# Binder variants against PhnG

The binder covers a β-sheet face and an adjoining arginine-rich helix of PhnG, a subunit of alpha-D-ribose 1-methylphosphonate 5-triphosphate synthase from Rhizobium meliloti. It is an 86-residue minibinder that pairs its second strand with the edge of the target's sheet and lays its first helix across the face. Every structure and binding outcome here comes from computation, with no experimental measurement behind it.

Target sequence: MMDAAKTSDDAGVAQRREGMRLLARATLGELSLAWDAIDDKPEVAPVRGPETGLVMVRGKIGGGGDPFNLGEATVSRATVRLSTGEVGHGQLLGTDKARARLAAIFDALFQSAAHRASVEALHEQVAARLDAEDRRKAEETAATRVDFFTMVRGED

Starting binder: QNLVMKKDPHGNELGFEADFPDEWDGDDISEEEFELNQYVIASMISDMIHEFFPDNPDIYVKNMTPEQLKIFIDFLENELGIKPLQ

A model of the two together, with the target as the first chain:
């Protein structure tokens, strides 16, 4: 029992992490429709937010390997607790607090055995849309975008 | 945390970290939850850069012309909402 839970925790943490990435990229429509489709919705209590704040972003771009400040990003976040006990977090770039709240709800639902399959379906839907958008954008802008990056890299 | 990051030509990870405001780092956030929150912001930034620069986006600010630098800074601000310091 404990060994299976530990192994499941490692795989679950990696899957939760990828799911949170996808939820942060989900549209309000995708999140709202998925929420409307959840049967036997647990009650949702706010723990923190939804709120918007400024977050310093540092990057490790350039020689030497030391981080440097890129600037300040606007981030919206929320933390919620479901009546079934799970706590979820939603964070995303921008000011859309409603999306941040829904992302938190789905992170919490992912941890619920009763709802995990529905959340995984949402993850797959978002991933499929993002893949399709990347392919379309690459086809439409490939010459221009490639030339820009080739010139920047190649000028050194 | 095993975040997969692209590397610059010197082998340094091309990664991002988010420094949350002090009031966002309250005692009710565990170390694991803090790391997940950082990953989400960093991965959003990485994904959006990859969408705009789809093939091996090596970002060398020092090698950019002023025009290229303006395009990159405008991208950070307009697409990612990152305002440069100053």

Each step makes one mutation in the running best, initially the starting binder, and is compared with it.

1. What does Leu85→Ala do in the binder's tail? Predicted binding is about the same, so leucine stays. Leucine rests against target Met56, Asn69, Gly71 and Glu72, whereas alanine reaches only Asn69, and the binder shifts position. The extra tail contacts appear to be dispensable.

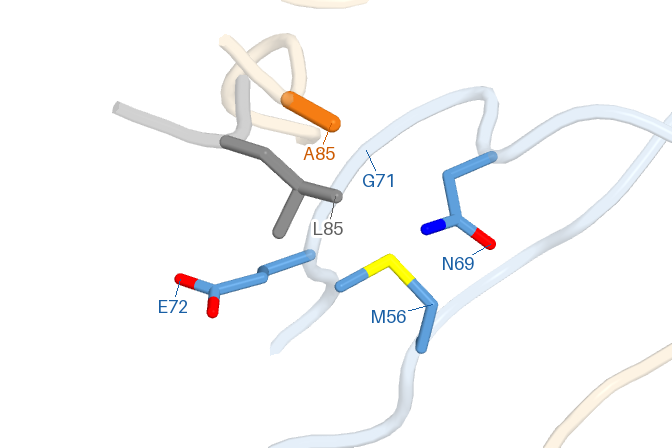
Leu85→Ala, with the old side chain in gray, the new one in orange, and target Met56, Asn69, Gly71 and Glu72 in blue. These views use one predicted model apiece and draw its polar contacts as dashes; some don't hold up in repeat predictions, and the text doesn't count them.

2. How does Gln68→Asn fare in the second helix? It is expected to hurt binding and is dropped. Glutamine lies against target Phe148 and Val152. Asparagine carries the same amide on a shorter stem and may not reach them, but the variant cannot be placed reliably on the target, so that explanation is tentative.

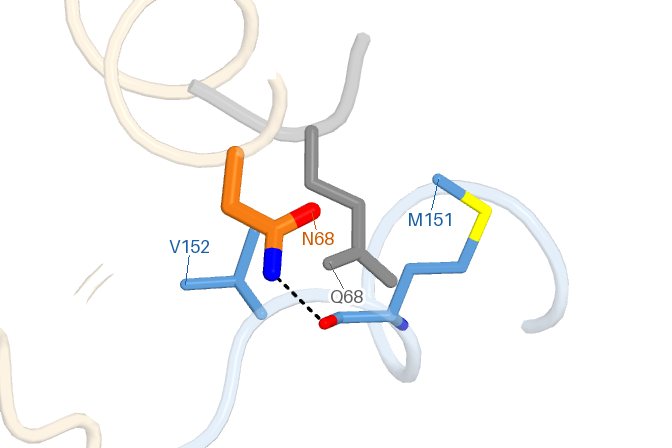
Gln68→Asn near target Met151 and Val152, with the old binder superimposed on the new pose.

3. What follows from Met44→Val in the first helix? Predicted binding is stronger, and this becomes the running best. Methionine touches target Ala24, Arg25, Leu92 and Leu93, while valine retains only Arg25. A compact side chain may let the helix settle more comfortably, though the contacts alone do not explain the gain.

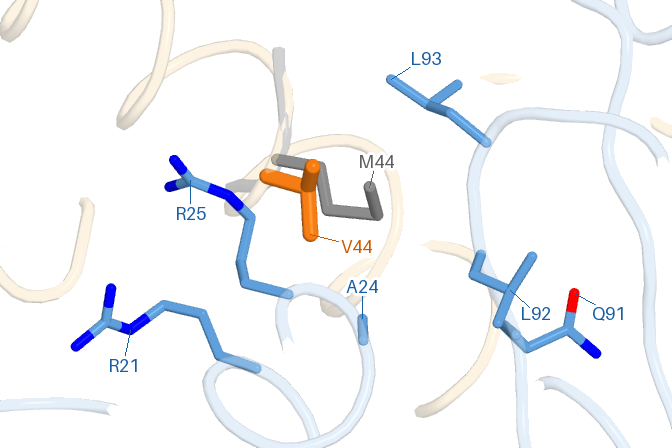
Met44→Val among target Arg21, Ala24, Arg25, Gln91, Leu92 and Leu93.

4. Does Pro54→Phe, late in the first helix, make a difference? It is predicted to boost binding greatly and is carried forward. Neither residue holds a steady target contact in this comparison. The binder shifts, however: its Met5 meets target Lys60, and its Glu13 and Glu23 gain backbone hydrogen bonds with target Gly62 and Arg48, respectively, while its Trp24 loses one to target Arg77. Proline restricts the backbone and lacks an amide hydrogen, so replacing it may help indirectly, through the binder's own shape.

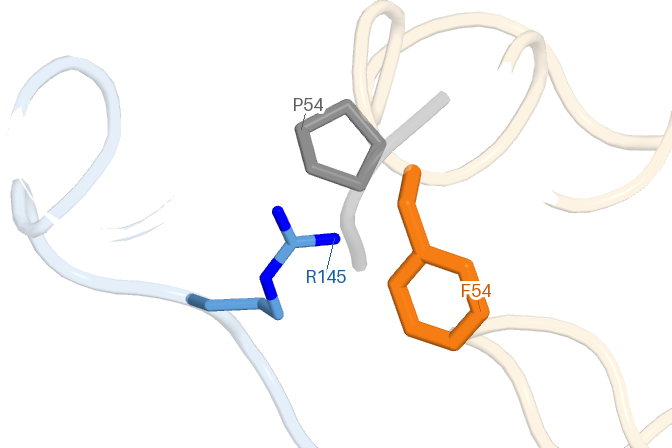
Pro54→Phe near target Arg145, with the old binder superimposed on the new pose.

5. What is the effect of Tyr39→Gln, earlier in that helix? The variant is a comparable predicted binder, and Tyr39 remains. Both side chains lie against target Arg17, and glutamine adds a hydrogen bond to it. That bond may do little more than replace bonds to water.

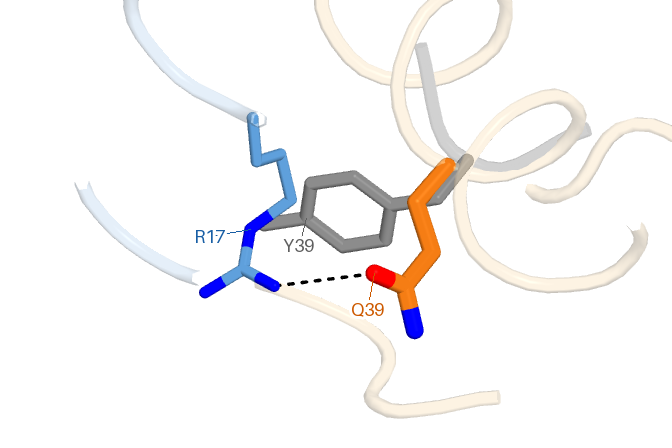
Tyr39→Gln beside target Arg17.

6. How does the first helix respond to Ser43→Gly? Predicted binding is far weaker, so serine is retained. Serine sits against target Arg21, which glycine hardly reaches, and binder Phe20 also loses contact with target Gln91. Glycine's flexibility may loosen the helix, compounding the loss of a small side chain.

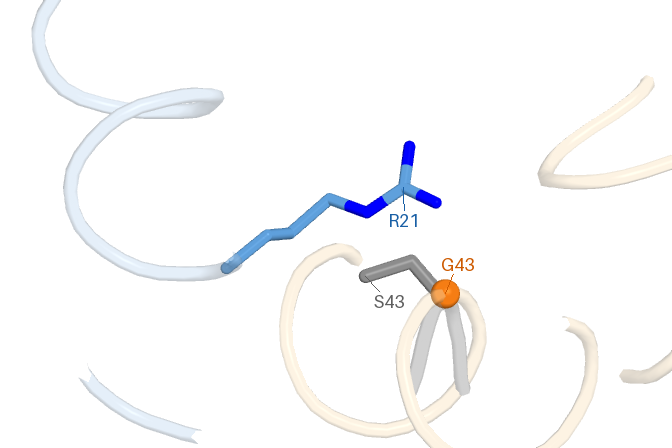
Ser43→Gly beside target Arg21.

7. What comes of Leu14→Ile in the second strand? Predicted binding hardly moves, and the mutation is set aside. Leucine only grazes target Lys60 and Ile61, and isoleucine grazes Lys60. With so little contact, the exact shape of this hydrophobic side chain seems unimportant.

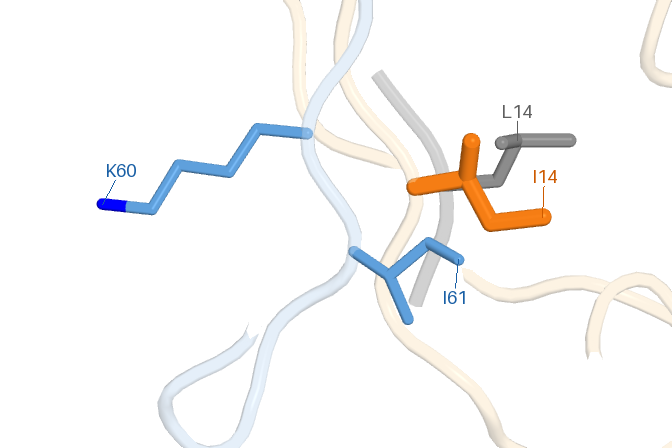
Leu14→Ile near target Lys60 and Ile61.

8. And Glu13→Ser, one position earlier? It is expected neither to help nor to hurt, so Glu13 stays. Both residues hydrogen-bond to target Gly62 from backbone to backbone, which probably explains why the side chain can change.

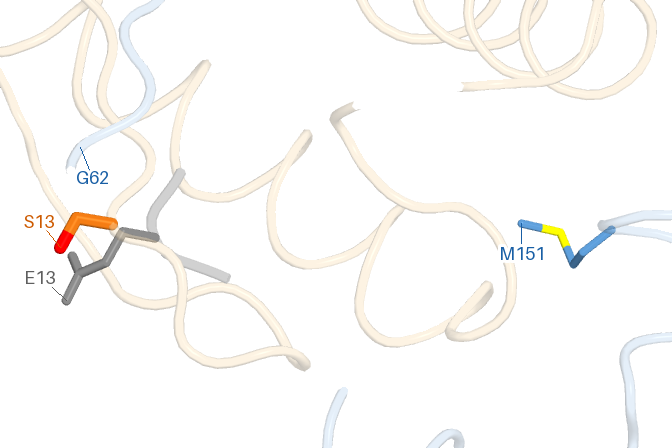
Glu13→Ser with target Gly62 and Met151.

9. How does Leu80→Ile, in the second helix, compare? Predicted binding is level with the running best, which keeps leucine. Isoleucine turns a glancing contact with target Leu93 into a firmer one, yet either hydrophobic residue apparently serves.

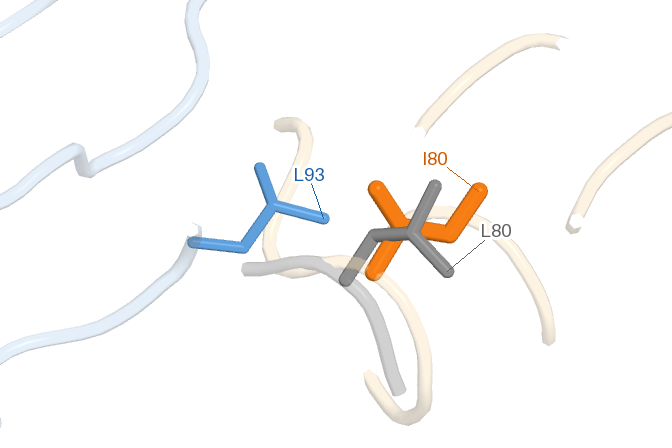
Leu80→Ile beside target Leu93.

10. What happens with Met48→Arg in the first helix? The result is a slightly better predicted binder and the new running best. Methionine only brushes target Arg25 and Leu93, while arginine puts a positive charge near the equally positive Arg25. That would ordinarily repel, so the contacts leave this small gain unexplained.

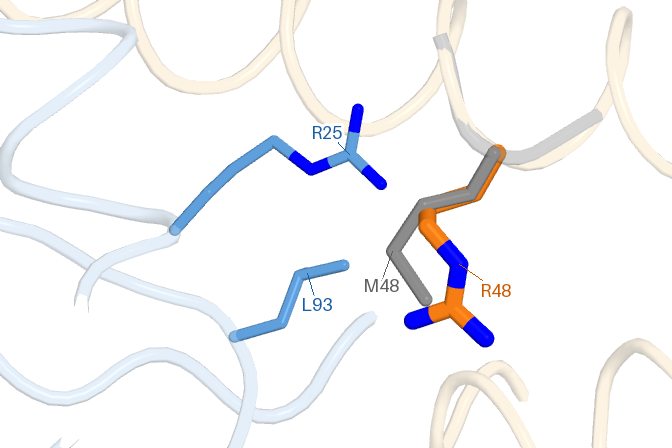
Met48→Arg near target Arg25 and Leu93.

11. What does Leu80→Arg do in the second helix? It is predicted to diminish binding sharply and is discarded. In the running best, leucine now nestles against target Leu93; arginine gives that up and merely skims target Thr74 and Gly94. Since isoleucine is tolerated, the position probably needs a hydrophobic side chain and accommodates a charge poorly.

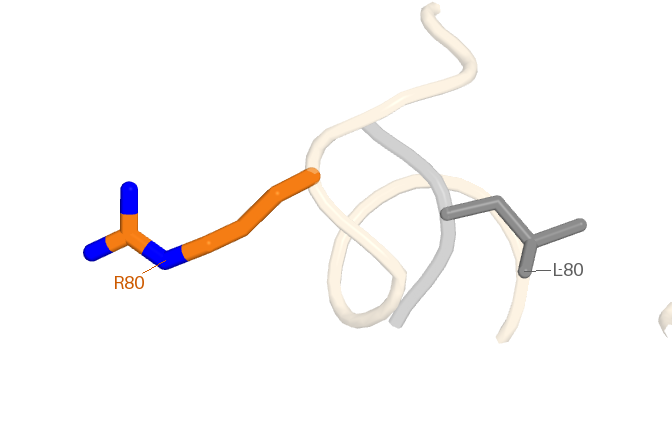
Leu80→Arg, with the old binder superimposed on the new pose and no target residue close enough to draw.

12. How does Leu14→Ile fare now that the binder carries Arg48? Again predicted binding is essentially unchanged, and leucine stays. As in step 7, faint contact with target Lys60 persists and that with Ile61 disappears, suggesting that the two isomers are interchangeable here.

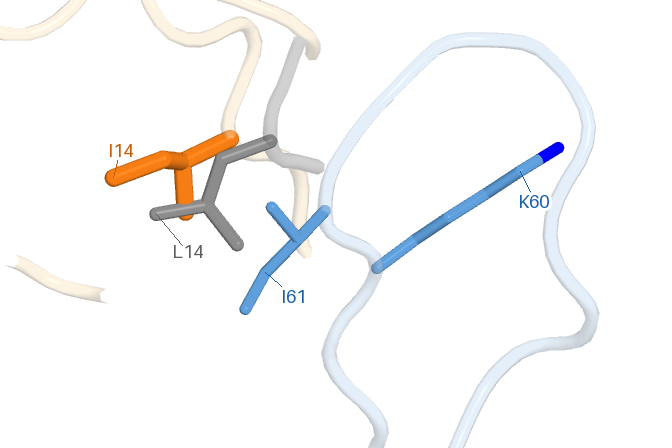
Leu14→Ile alongside target Lys60 and Ile61.

13. Does Pro84→Met matter in the tail? The two designs are similar predicted binders, so the running best stands. Proline lightly touches target Leu70 and Gly71, and methionine settles against Leu70. Binder Phe72 meanwhile loses its contact with that leucine, so one interaction may simply replace another.

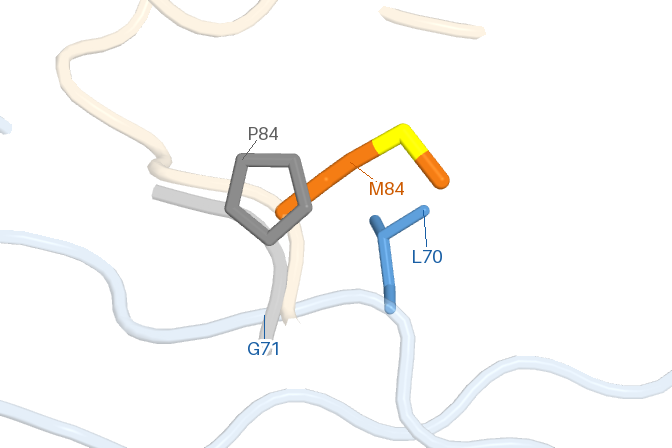
Pro84→Met beside target Leu70 and Gly71.

14. What about Leu14→Gln in the second strand? This is a poorer predicted binder and is not kept. Glutamine makes fuller contact with target Ile61 than leucine does, but nearby binder Glu13 and Phe16 lose their packing against target Gly62 and Gly59, respectively. A hydrophobic residue, whether leucine or isoleucine, may seat this strand better than a polar one.

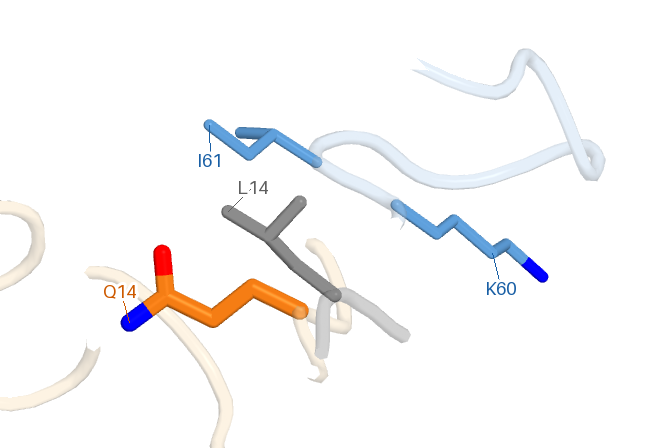
Leu14→Gln near target Lys60 and Ile61.

15. What results from Glu23→Trp, in the loop after that strand? Predicted binding is weaker, and glutamate remains. Glu23 makes a backbone hydrogen bond with target Arg48, whereas tryptophan only brushes target Arg48, Glu51, Gly53 and Arg77. Binder Trp24 also trades its backbone bond to target Arg48 for one to Arg77. The bulky ring may rearrange the loop without finding a snug site.

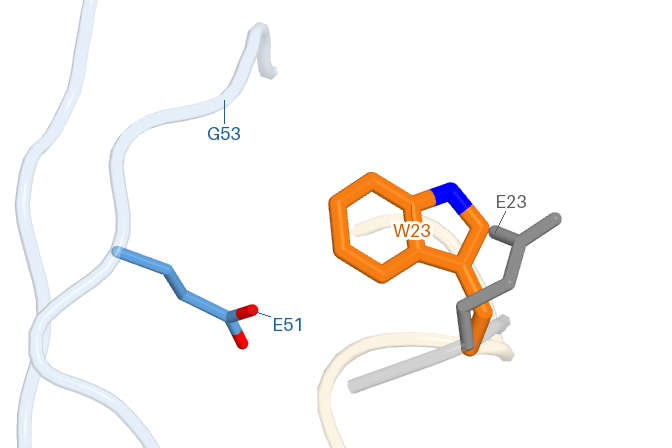
Glu23→Trp near target Glu51 and Gly53.

16. How does the second strand take Glu13→Asn? No appreciable change in binding is predicted, and the mutation is left out. Asparagine loses glutamate's packing against target Gly62 but preserves the backbone hydrogen bond. As with serine, the main chain seems to supply what matters.

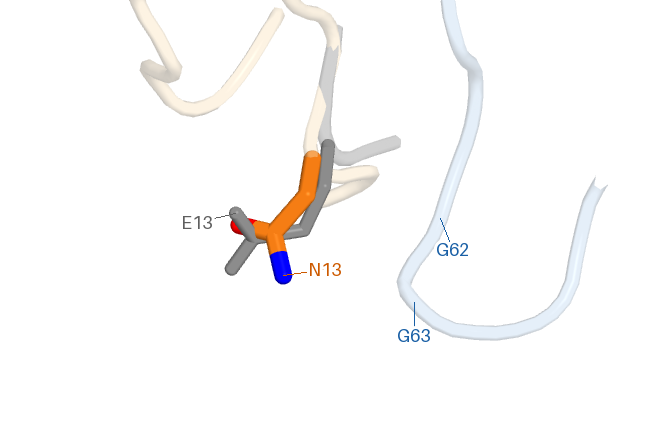
Glu13→Asn beside target Gly62 and Gly63.

17. What is the outcome of Met5→Leu, in a loop near the binder's N-terminus? It is expected to hurt slightly, so methionine stays. Methionine leans on target Lys60, while leucine makes only marginal contact with Lys60, Gly62 and Gly63. The longer, unbranched side chain may reach this surface more easily.

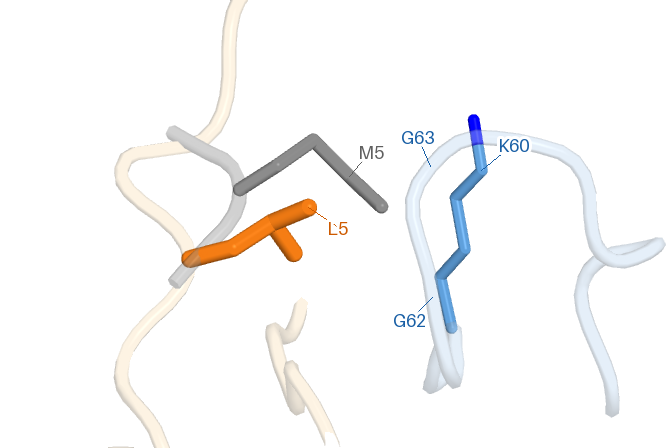
Met5→Leu near target Lys60, Gly62 and Gly63.

18. What does Asp47→Glu do in the first helix? Predicted binding holds steady, and aspartate is retained. Either acid lies against target Arg21 and forms salt bridges with Arg21 and Arg25. Those flexible arginines can presumably adjust to the extra length.

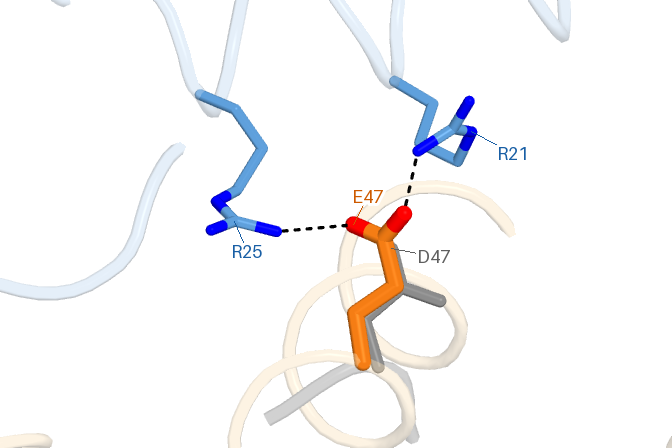
Asp47→Glu with target Arg21 and Arg25.

The best design overall carries Met44→Val/Met48→Arg/Pro54→Phe. It is a far better predicted binder than the start, and its interface is modelled with confidence.

Final binder: QNLVMKKDPHGNELGFEADFPDEWDGDDISEEEFELNQYVIASVISDRIHEFFFDNPDIYVKNMTPEQLKIFIDFLENELGIKPLQ

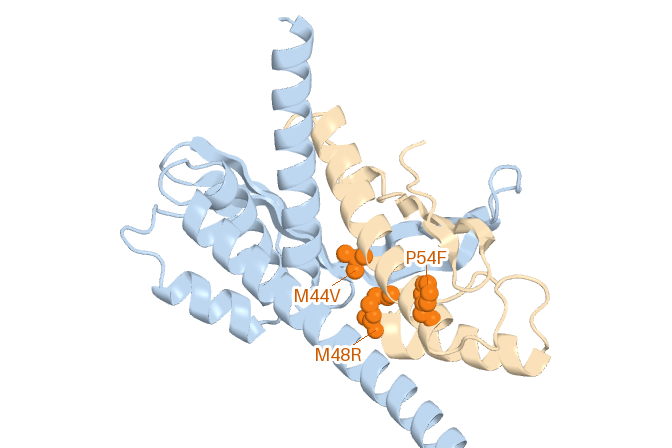
The whole final complex, with the target in pale blue, the binder in pale orange and the side chains that differ from the start as orange spheres.

The predictions favor a binder that pairs its backbone with PhnG's strands. Binder residues 13, 15, 17 and 19 bond to target Gly62, Lys60, Arg58 and Met56, while binder Gly81 and Lys83 bond to target Thr74 and Glu72. Hydrophobic binder residues, including Phe16, Phe20, Trp24, Ile41 and Ile45, cover the sheet, and binder Leu36 and Val40 meet target Met20. Acids complement the target's arginines: binder Glu17 and Asp19 face Arg58, binder Asp28 faces Arg48, and either acid at binder position 47 bridges Arg21 and Arg25. Most of these positions are never varied, so their roles rest on the modelled structure alone.

Among the binder positions varied, the predictions favor phenylalanine over proline at 54 most strongly, then compact valine at 44 and, slightly, arginine at 48. They also favor leucine or isoleucine at 14 and 80 and, narrowly, methionine at 5, while 13, 39, 84 and 85 tolerate the substitutions tried. They argue most against glycine at 43 and arginine at 80, and also against glutamine at 14, tryptophan at 23 and asparagine at 68.